Reshaping a minibinder against a Streptomyces HU protein

The surface that the binder covered lay near the amino terminus of an HU family DNA-binding protein from the Streptomyces violaceusniger group. It consisted mainly of two helices and the short turn between them, where alanines and leucines sat among histidine, glutamine and glutamate side chains.

The target sequence: MTTRRQMTAQIAEHAGLSRAQAAAALDALQELVTQSIERGDDVQLKGFGTFRPAHRAARMGRNPHTGQPVEIAATVSMRFKPSRALTERLSGSTAPDAA

The starting binder, 83 residues long: SRRLSREEIEELIRKLLFSRGLAELMIEIARQMPSKRRAARGIARKTIRTAKERIRLLEENGLGDDPDVRESRRRIREVERAQ

Here is the predicted structure of the unmutated complex.
């Protein structure tokens, strides 16, 4: 598993940044994606994929204890769709054994 | 000037492409997020400096006409204008 600390160190090395700057860059990316999804906007990273809002409509459910109708509020979530380039790259990789 | 091995050149190109993309991303963040603008521009400036040094090293090793190096020069100039 790649940790955030390991990712930060890699970003710092590859971009010629301090570790603090690399962490700030990663934080800023996460915040940009979050704010964009909240606005209903897609975020496309070319060669990688697209983050998109996903909406679930309000609907009626039932209280499992009383059986009475309960409104389930509309929600916003997020989906990620890999680009064709990423999908093709991963299809060319041999996965390690599932052991 | 010092000659780089094939392996060192390949690594330098990979790092160039990484720094190019990060600089572009930081400029986009600066445009869209006022609260992050100063930090994002600072990161972009340092990343642009690193990308330019990598381009220069690749040029010194005969890679000035490499498609990735040419595209990186073009995109780094655009990022600098957008700062």

Every structure here was predicted, and every outcome was computed from those models rather than measured.

At the outset, the binder's first helix laid Phe18, Leu25, Met26 and Ile29 across this surface. The following loop contributed Met33 and Lys36, and the second helix brought in Ile43, Lys46, Thr50 and Arg54. All mutations were in the binder, and each variant was made from, and compared with, the best design up to that point, the working design.

The first variant had alanine in place of Phe18, glycine in place of Ser19, lysine in place of Leu25 and leucine in place of Ile43. The result was a large predicted loss. Phe18 had rested against the target's Ile11, His14 and Ala15, Leu25 against its Leu29, and Ile43 against its Leu17, Gln21, Ala24 and Ala25. The variant could not be placed reliably, perhaps because it gave up a ring and brought a charge to a nonpolar contact.

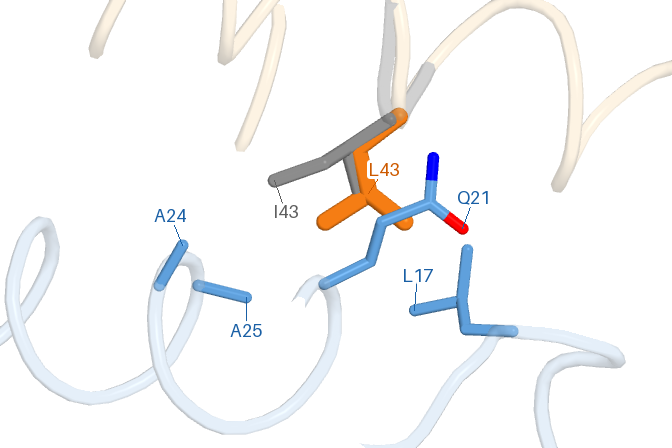
Leucine in place of Ile43, overlaid on the earlier pose, with the old side chain gray, the new one orange and target Leu17, Gln21, Ala24 and Ala25 blue. The close-ups each come from a single predicted structure, whose polar contacts are dashed; the text counts only contacts that most of the models share.

Next came glutamate in place of Phe18, glycine in place of Met26 and glutamine in place of Gly42. The predicted effect was strongly negative, and no dependable complex emerged. Glutamate would be a poor partner for the target's Ile11 and Ala15, while glycine would uncover its Ala25 and might loosen the binder's first helix.

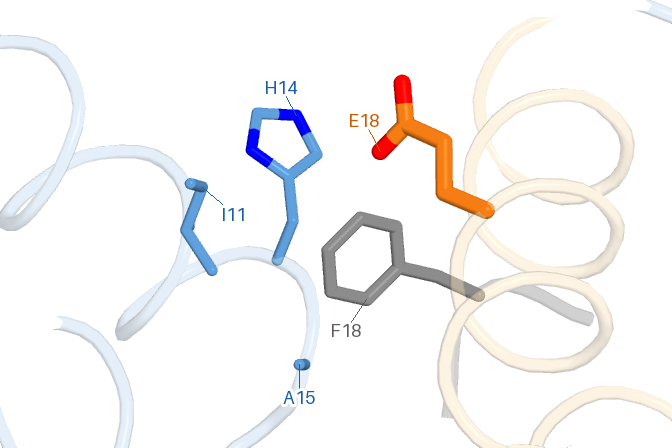
Glutamate in place of Phe18, beside target Ile11, His14 and Ala15.

Threonine in place of Ile29, with glycine in place of Lys46, was predicted to be very damaging. Ile29 had covered the target's Ala28 and Leu32, while Lys46 had lain along its Leu17 and hydrogen-bonded to its Gln21. The new arrangement was uncertain, but shrinking both side chains probably took support from both helices.

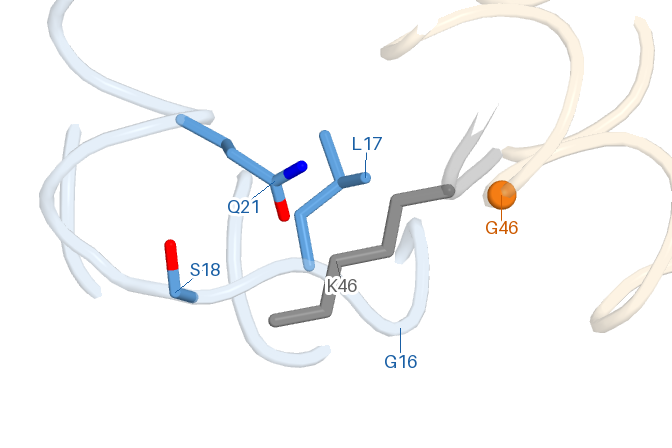
Glycine in place of Lys46, near target Gly16, Leu17, Ser18 and Gln21.

Methionine in place of Leu25, tyrosine in place of Gln32 and isoleucine in place of Arg54 gave a predicted loss. Methionine kept the contact with the target's Leu29 and reached its Leu45. However, tyrosine only grazed target Leu32 and dropped the hydrogen bond to target Arg39, and isoleucine could not replace arginine's bond to the backbone of target His14. Binder Ser19 picked up a bond to that backbone, apparently without making up the difference.

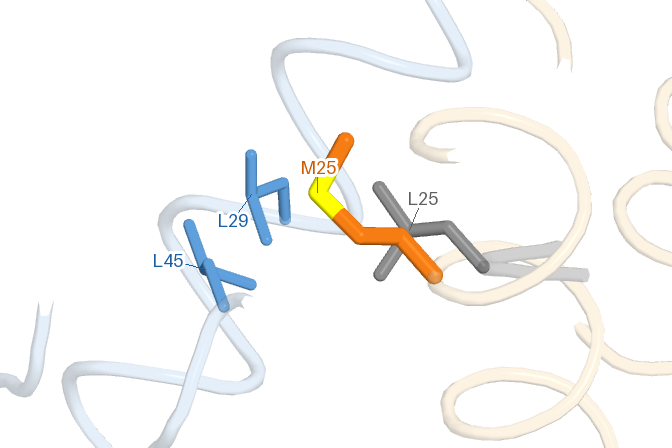
Methionine in place of Leu25, with target Leu29 and Leu45.

Arginine in place of Glu10, glycine in place of Ser35 and isoleucine in place of Leu57 were predicted to be tolerated, with little change either way. None of these positions held a steady target contact before or after, which probably explained the indifference. The starting sequence remained the working design.

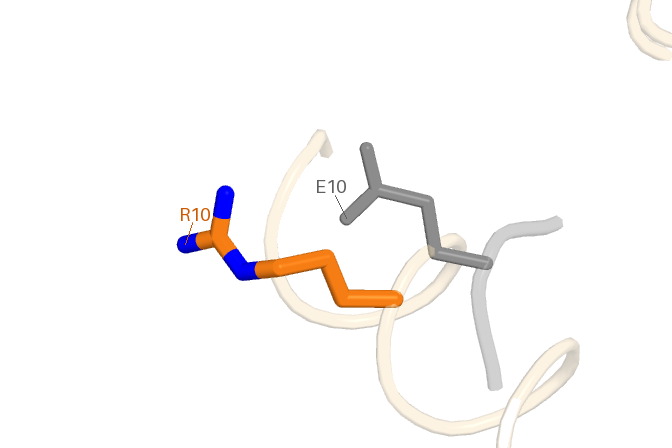
Arginine in place of Glu10, with no target residue near enough to draw.

Another variant combined alanine in place of Leu22, asparagine in place of Leu25, valine in place of Lys36 and tyrosine in place of Arg54. A large predicted loss followed. The old residues had spanned the site, from Arg54 at the backbone of target His14 to Lys36 on target Ala28 and Glu31. With so much disturbed and no trustworthy model of the complex, no single cause could be identified.

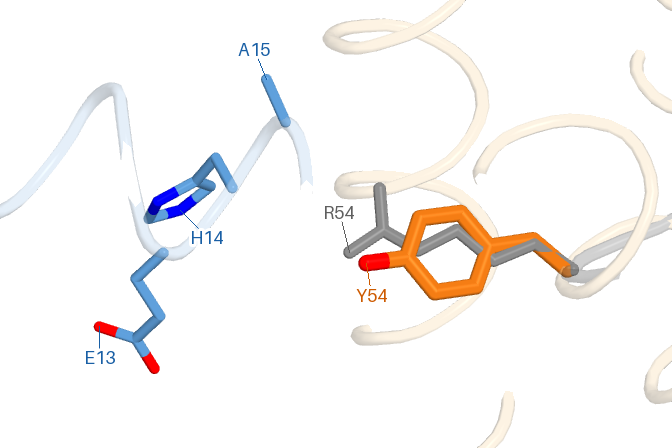
Tyrosine in place of Arg54, laid onto the earlier pose beside target Glu13, His14 and Ala15.

With arginine in place of Glu7 and lysine in place of Gln32, the predicted effect was neutral. Position 7 stayed off the interface. Lys32 still leaned on the target's Leu32 but made no hydrogen bond to its Arg39, suggesting that this bond was dispensable. Neither mutation was kept.

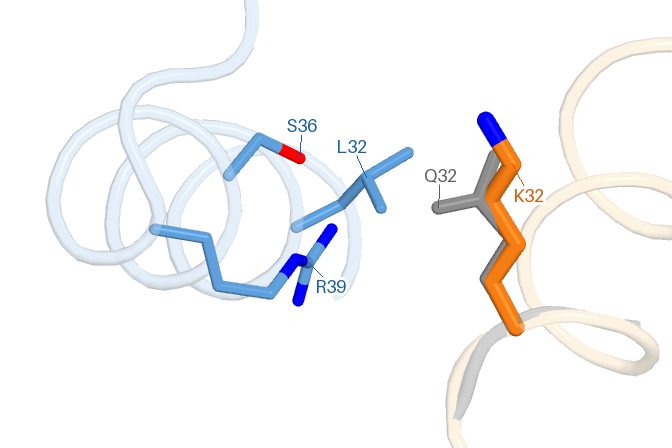
Lysine in place of Gln32, near target Leu32, Ser36 and Arg39.

Glutamine in place of Met26, tyrosine in place of Met33 and leucine in place of Thr50 were predicted to be severely damaging. Met26 had covered target Ala25, Met33 had met target Glu31 and Leu32, and Thr50 had hydrogen-bonded to the backbone of target Ala15. The binder's position became uncertain, possibly because leucine lacks a hydroxyl and neither other replacement matches methionine's pliable, nonpolar chain.

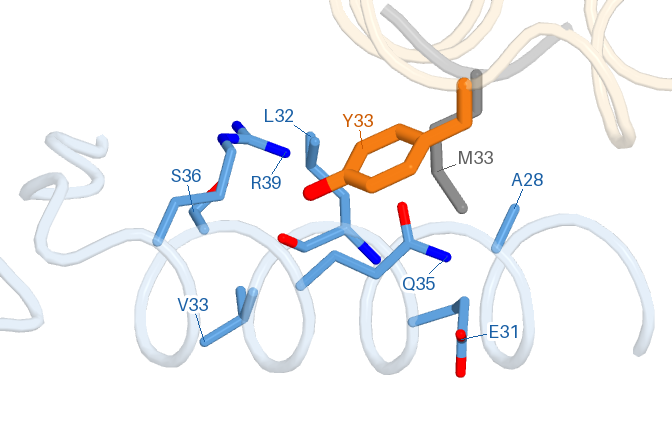
Tyrosine in place of Met33, superimposed on the earlier pose near target Ala28, Glu31, Leu32 and Gln35.

Then came tyrosine in place of Phe18 and phenylalanine in place of Met26. The predicted loss was large, with no convincing placement of the binder. Although both mutations were chemically modest, the added hydroxyl may have lacked a partner near target Ile11 and Ala15, or the rigid ring may have fitted poorly over target Ala25.

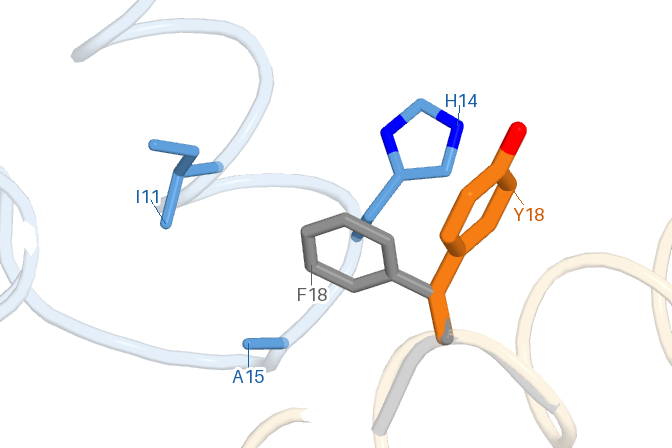
Tyrosine in place of Phe18, set on the earlier pose with target Ile11, His14 and Ala15.

Isoleucine in place of Ser19 and tryptophan in place of Thr47 had a strongly negative predicted effect. Both original residues had only brushed the target around its Ala15. The new contacts could not be established, but such bulky replacements may have held the binder away from the target's turn.

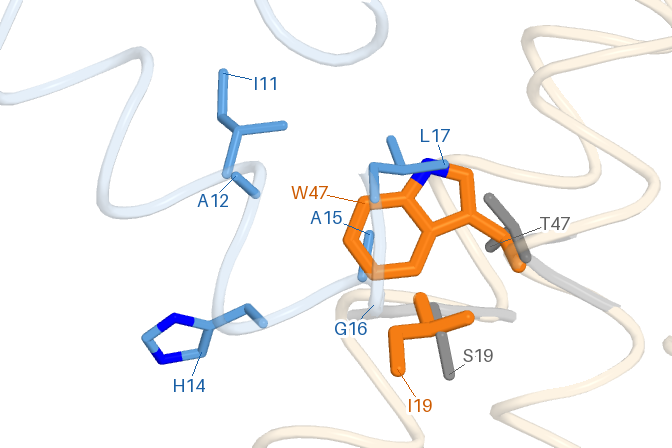
Tryptophan in place of Thr47 and isoleucine in place of Ser19, overlaid on the earlier pose around target His14, Ala15, Gly16 and Leu17.

Arginine in place of Lys36 and alanine in place of Leu63 produced a predicted gain. Arginine lay against the target's Ala28 and Glu31 just as lysine had, and position 63 had no lasting target contact in either form. The contacts therefore did not explain the improvement. Both mutations entered the working design.

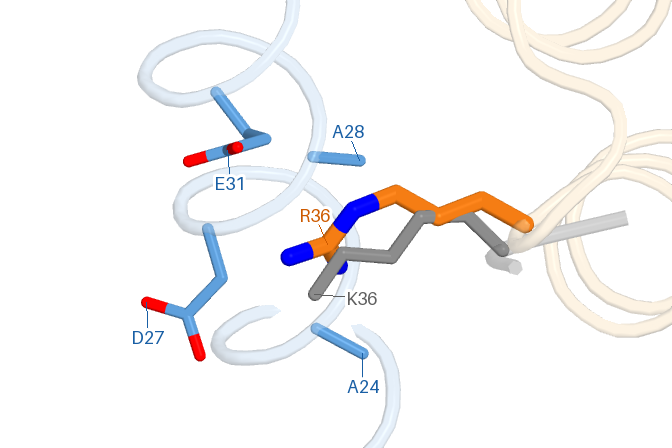
Arginine in place of Lys36, beside target Ala24, Asp27, Ala28 and Glu31.

Lysine in place of Arg36, together with alanine in place of Ile43, was predicted to be very damaging. Ile43 had reached target Leu17, Gln21 and Ala25, of which alanine retained only Leu17. Lys36 held target Ala28 but not Glu31, and the salt bridge from binder Lys15 to target Glu13 disappeared. Since lysine had served at position 36 before, the shortened side chain at 43 was the likelier main cause.

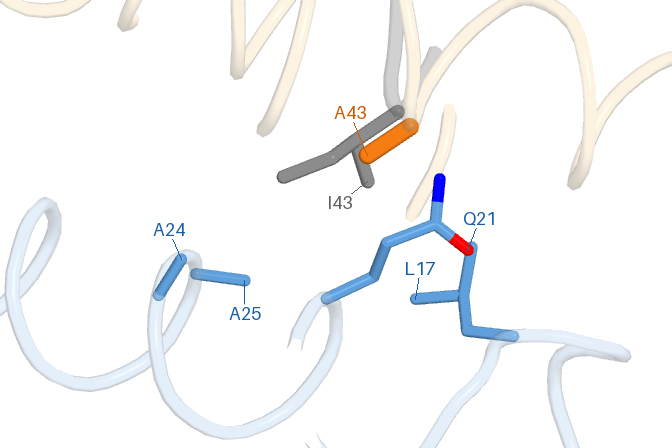
Alanine in place of Ile43, facing target Leu17, Gln21, Ala24 and Ala25.

The next variant carried threonine in place of Ile29, leucine in place of Gln32 and lysine in place of Arg54. It brought a large predicted loss. Leucine preserved the contact with target Leu32, and lysine the bond to the backbone of target His14, which binder Ser19 also engaged. Threonine, however, merely skimmed target Ala28 and Leu32, and binder Lys46 lost its bond to target Gln21. Both variants containing Thr29 had now fared badly, hinting that this position needed a larger nonpolar group.

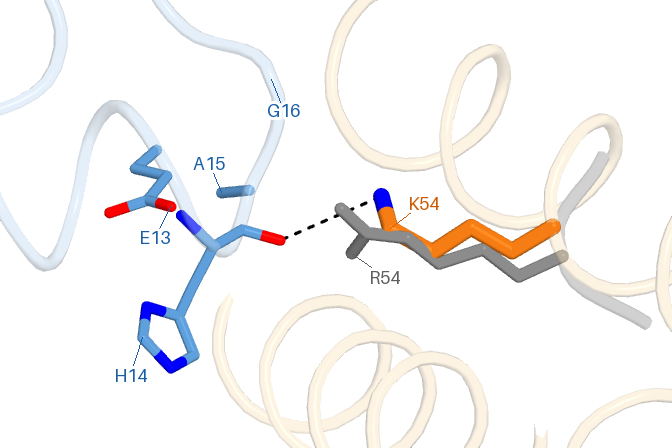
Lysine in place of Arg54, near target Glu13, His14, Ala15 and Gly16.

Tyrosine in place of Lys15, serine in place of Gln32 and leucine in place of Ala40 were predicted to be advantageous. Tyrosine exchanged the salt bridge with target Glu13 for a hydrogen bond and lay against both that residue and target His14. Leu40 reached target Ala28, where alanine had made no steady contact, and binder Ile29 gained target Leu29. This added packing plausibly outweighed serine's fainter contact with target Leu32. All three mutations were carried forward.

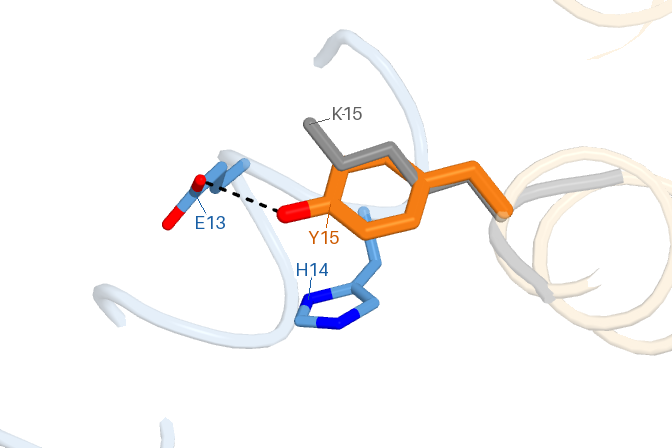
Tyrosine in place of Lys15, alongside target Glu13 and His14.

For isoleucine in place of Leu25, lysine in place of Met33, tyrosine in place of Leu40 and glutamate in place of Thr47, the predicted effect was sharply negative. No reliable binding geometry was found. Met33 had rested on target Glu31 and Leu32, and Thr47 had sat near target Ala15 and Leu17, so burying new charges may have been costly. Tyrosine might also have crowded target Ala28.

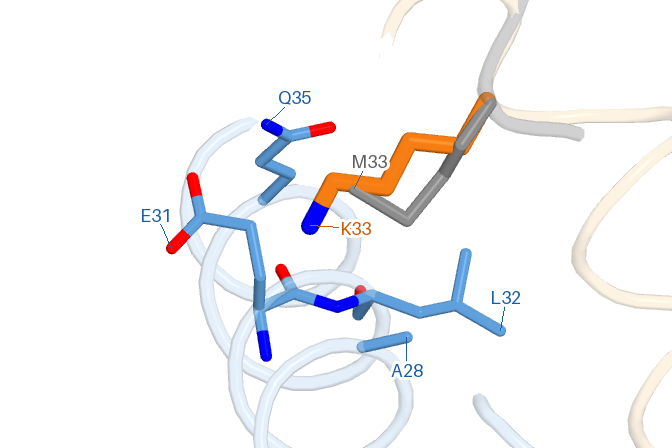
Lysine in place of Met33, laid onto the earlier pose with target Ala28, Glu31, Leu32 and Gln35.

Alanine in place of Leu17, alanine in place of Ser19, phenylalanine in place of Leu22 and glutamate in place of Ser35 yielded a predicted gain. Where Leu22 had only grazed the target's Ile11, Ala15 and Leu17, phenylalanine settled against them and against its Ala25. Binder Thr47 closed onto target Ala15, although Lys46 lost its bond to target Gln21. The other mutated positions touched the target lightly at most, making the ring the likeliest contributor, though it was never tested alone. All four joined the working design.

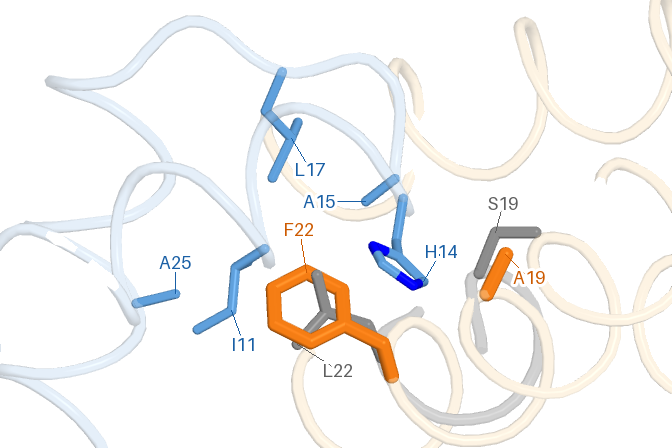
Phenylalanine in place of Leu22 and alanine in place of Ser19, with target Ile11, His14, Ala15, Leu17 and Ala25.

Glutamate in place of Phe22, phenylalanine in place of Met26 and methionine in place of Arg54 were predicted to be highly damaging. The complex could not be modelled with confidence. A carboxylate probably suited the nonpolar patch under Phe22 poorly, and methionine's side chain could not reproduce arginine's hydrogen bonds to the backbone of target Glu13 and His14.

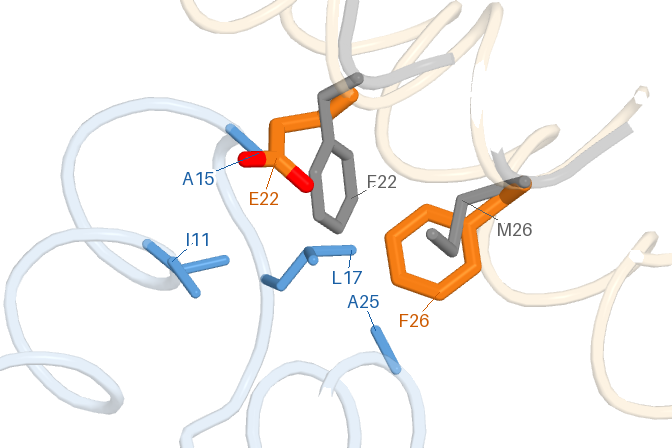
Glutamate in place of Phe22 and phenylalanine in place of Met26, superimposed on the earlier pose by target Ile11, Ala15, Leu17 and Ala25.

Lysine in place of Tyr15 and methionine in place of Arg54 led to a large predicted loss. Lysine still touched target His14, but it lost tyrosine's hold on target Glu13 and did not restore the original salt bridge. Methionine only brushed target His14, with the backbone bonds gone. Together, the mutations seemed to strip this end of the interface of its polar anchoring.

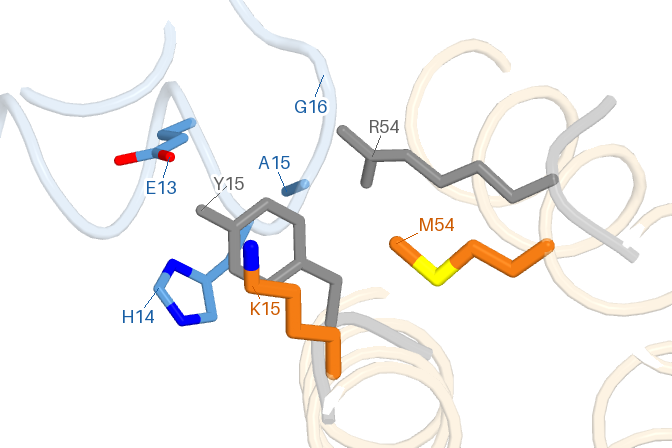
Lysine in place of Tyr15 and methionine in place of Arg54, near target Glu13, His14, Ala15 and Gly16.

The best design overall thus carried Tyr15, Ala17, Ala19, Phe22, Ser32, Glu35, Arg36, Leu40 and Ala63. It represented a large predicted gain over the start, and its interface was modelled with confidence.

Its sequence: SRRLSREEIEELIRYLAFARGFAELMIEIARSMPERRRALRGIARKTIRTAKERIRLLEENGAGDDPDVRESRRRIREVERAQ

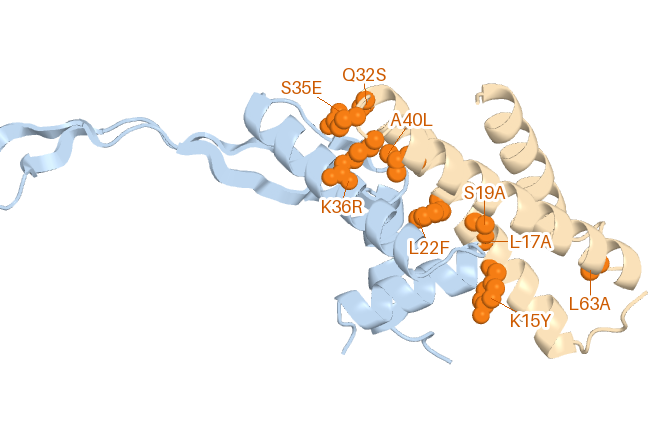
The whole final complex, with the target pale blue, the binder pale orange and the side chains that differ from the start as orange spheres.

The predictions favored a binder that covered the target's alanine-rich surface with substantial nonpolar side chains, although the mutations always came in groups and each position's role remained an inference. Phe18 and Phe22 supplied rings around target Ile11, and Met26 a flexible chain over target Ala25. Ile29, Met33 and Leu40 covered the stretch from target Ala28 to Leu32, with Arg36 alongside, while Ile43 and the long chain of Lys46 met target Leu17. At target Glu13 and His14, the preferred partners were an aromatic hydrogen-bond donor, Tyr15, and a long donor to the backbone, Arg54. Binder position 32 was more forgiving. The predictions went against variants that put charge at binder positions 18, 22, 25, 33 or 47, shrank Ile29 or Ile43, added bulk at 19 and 47 beside the target's turn, or left position 54 unable to hydrogen-bond.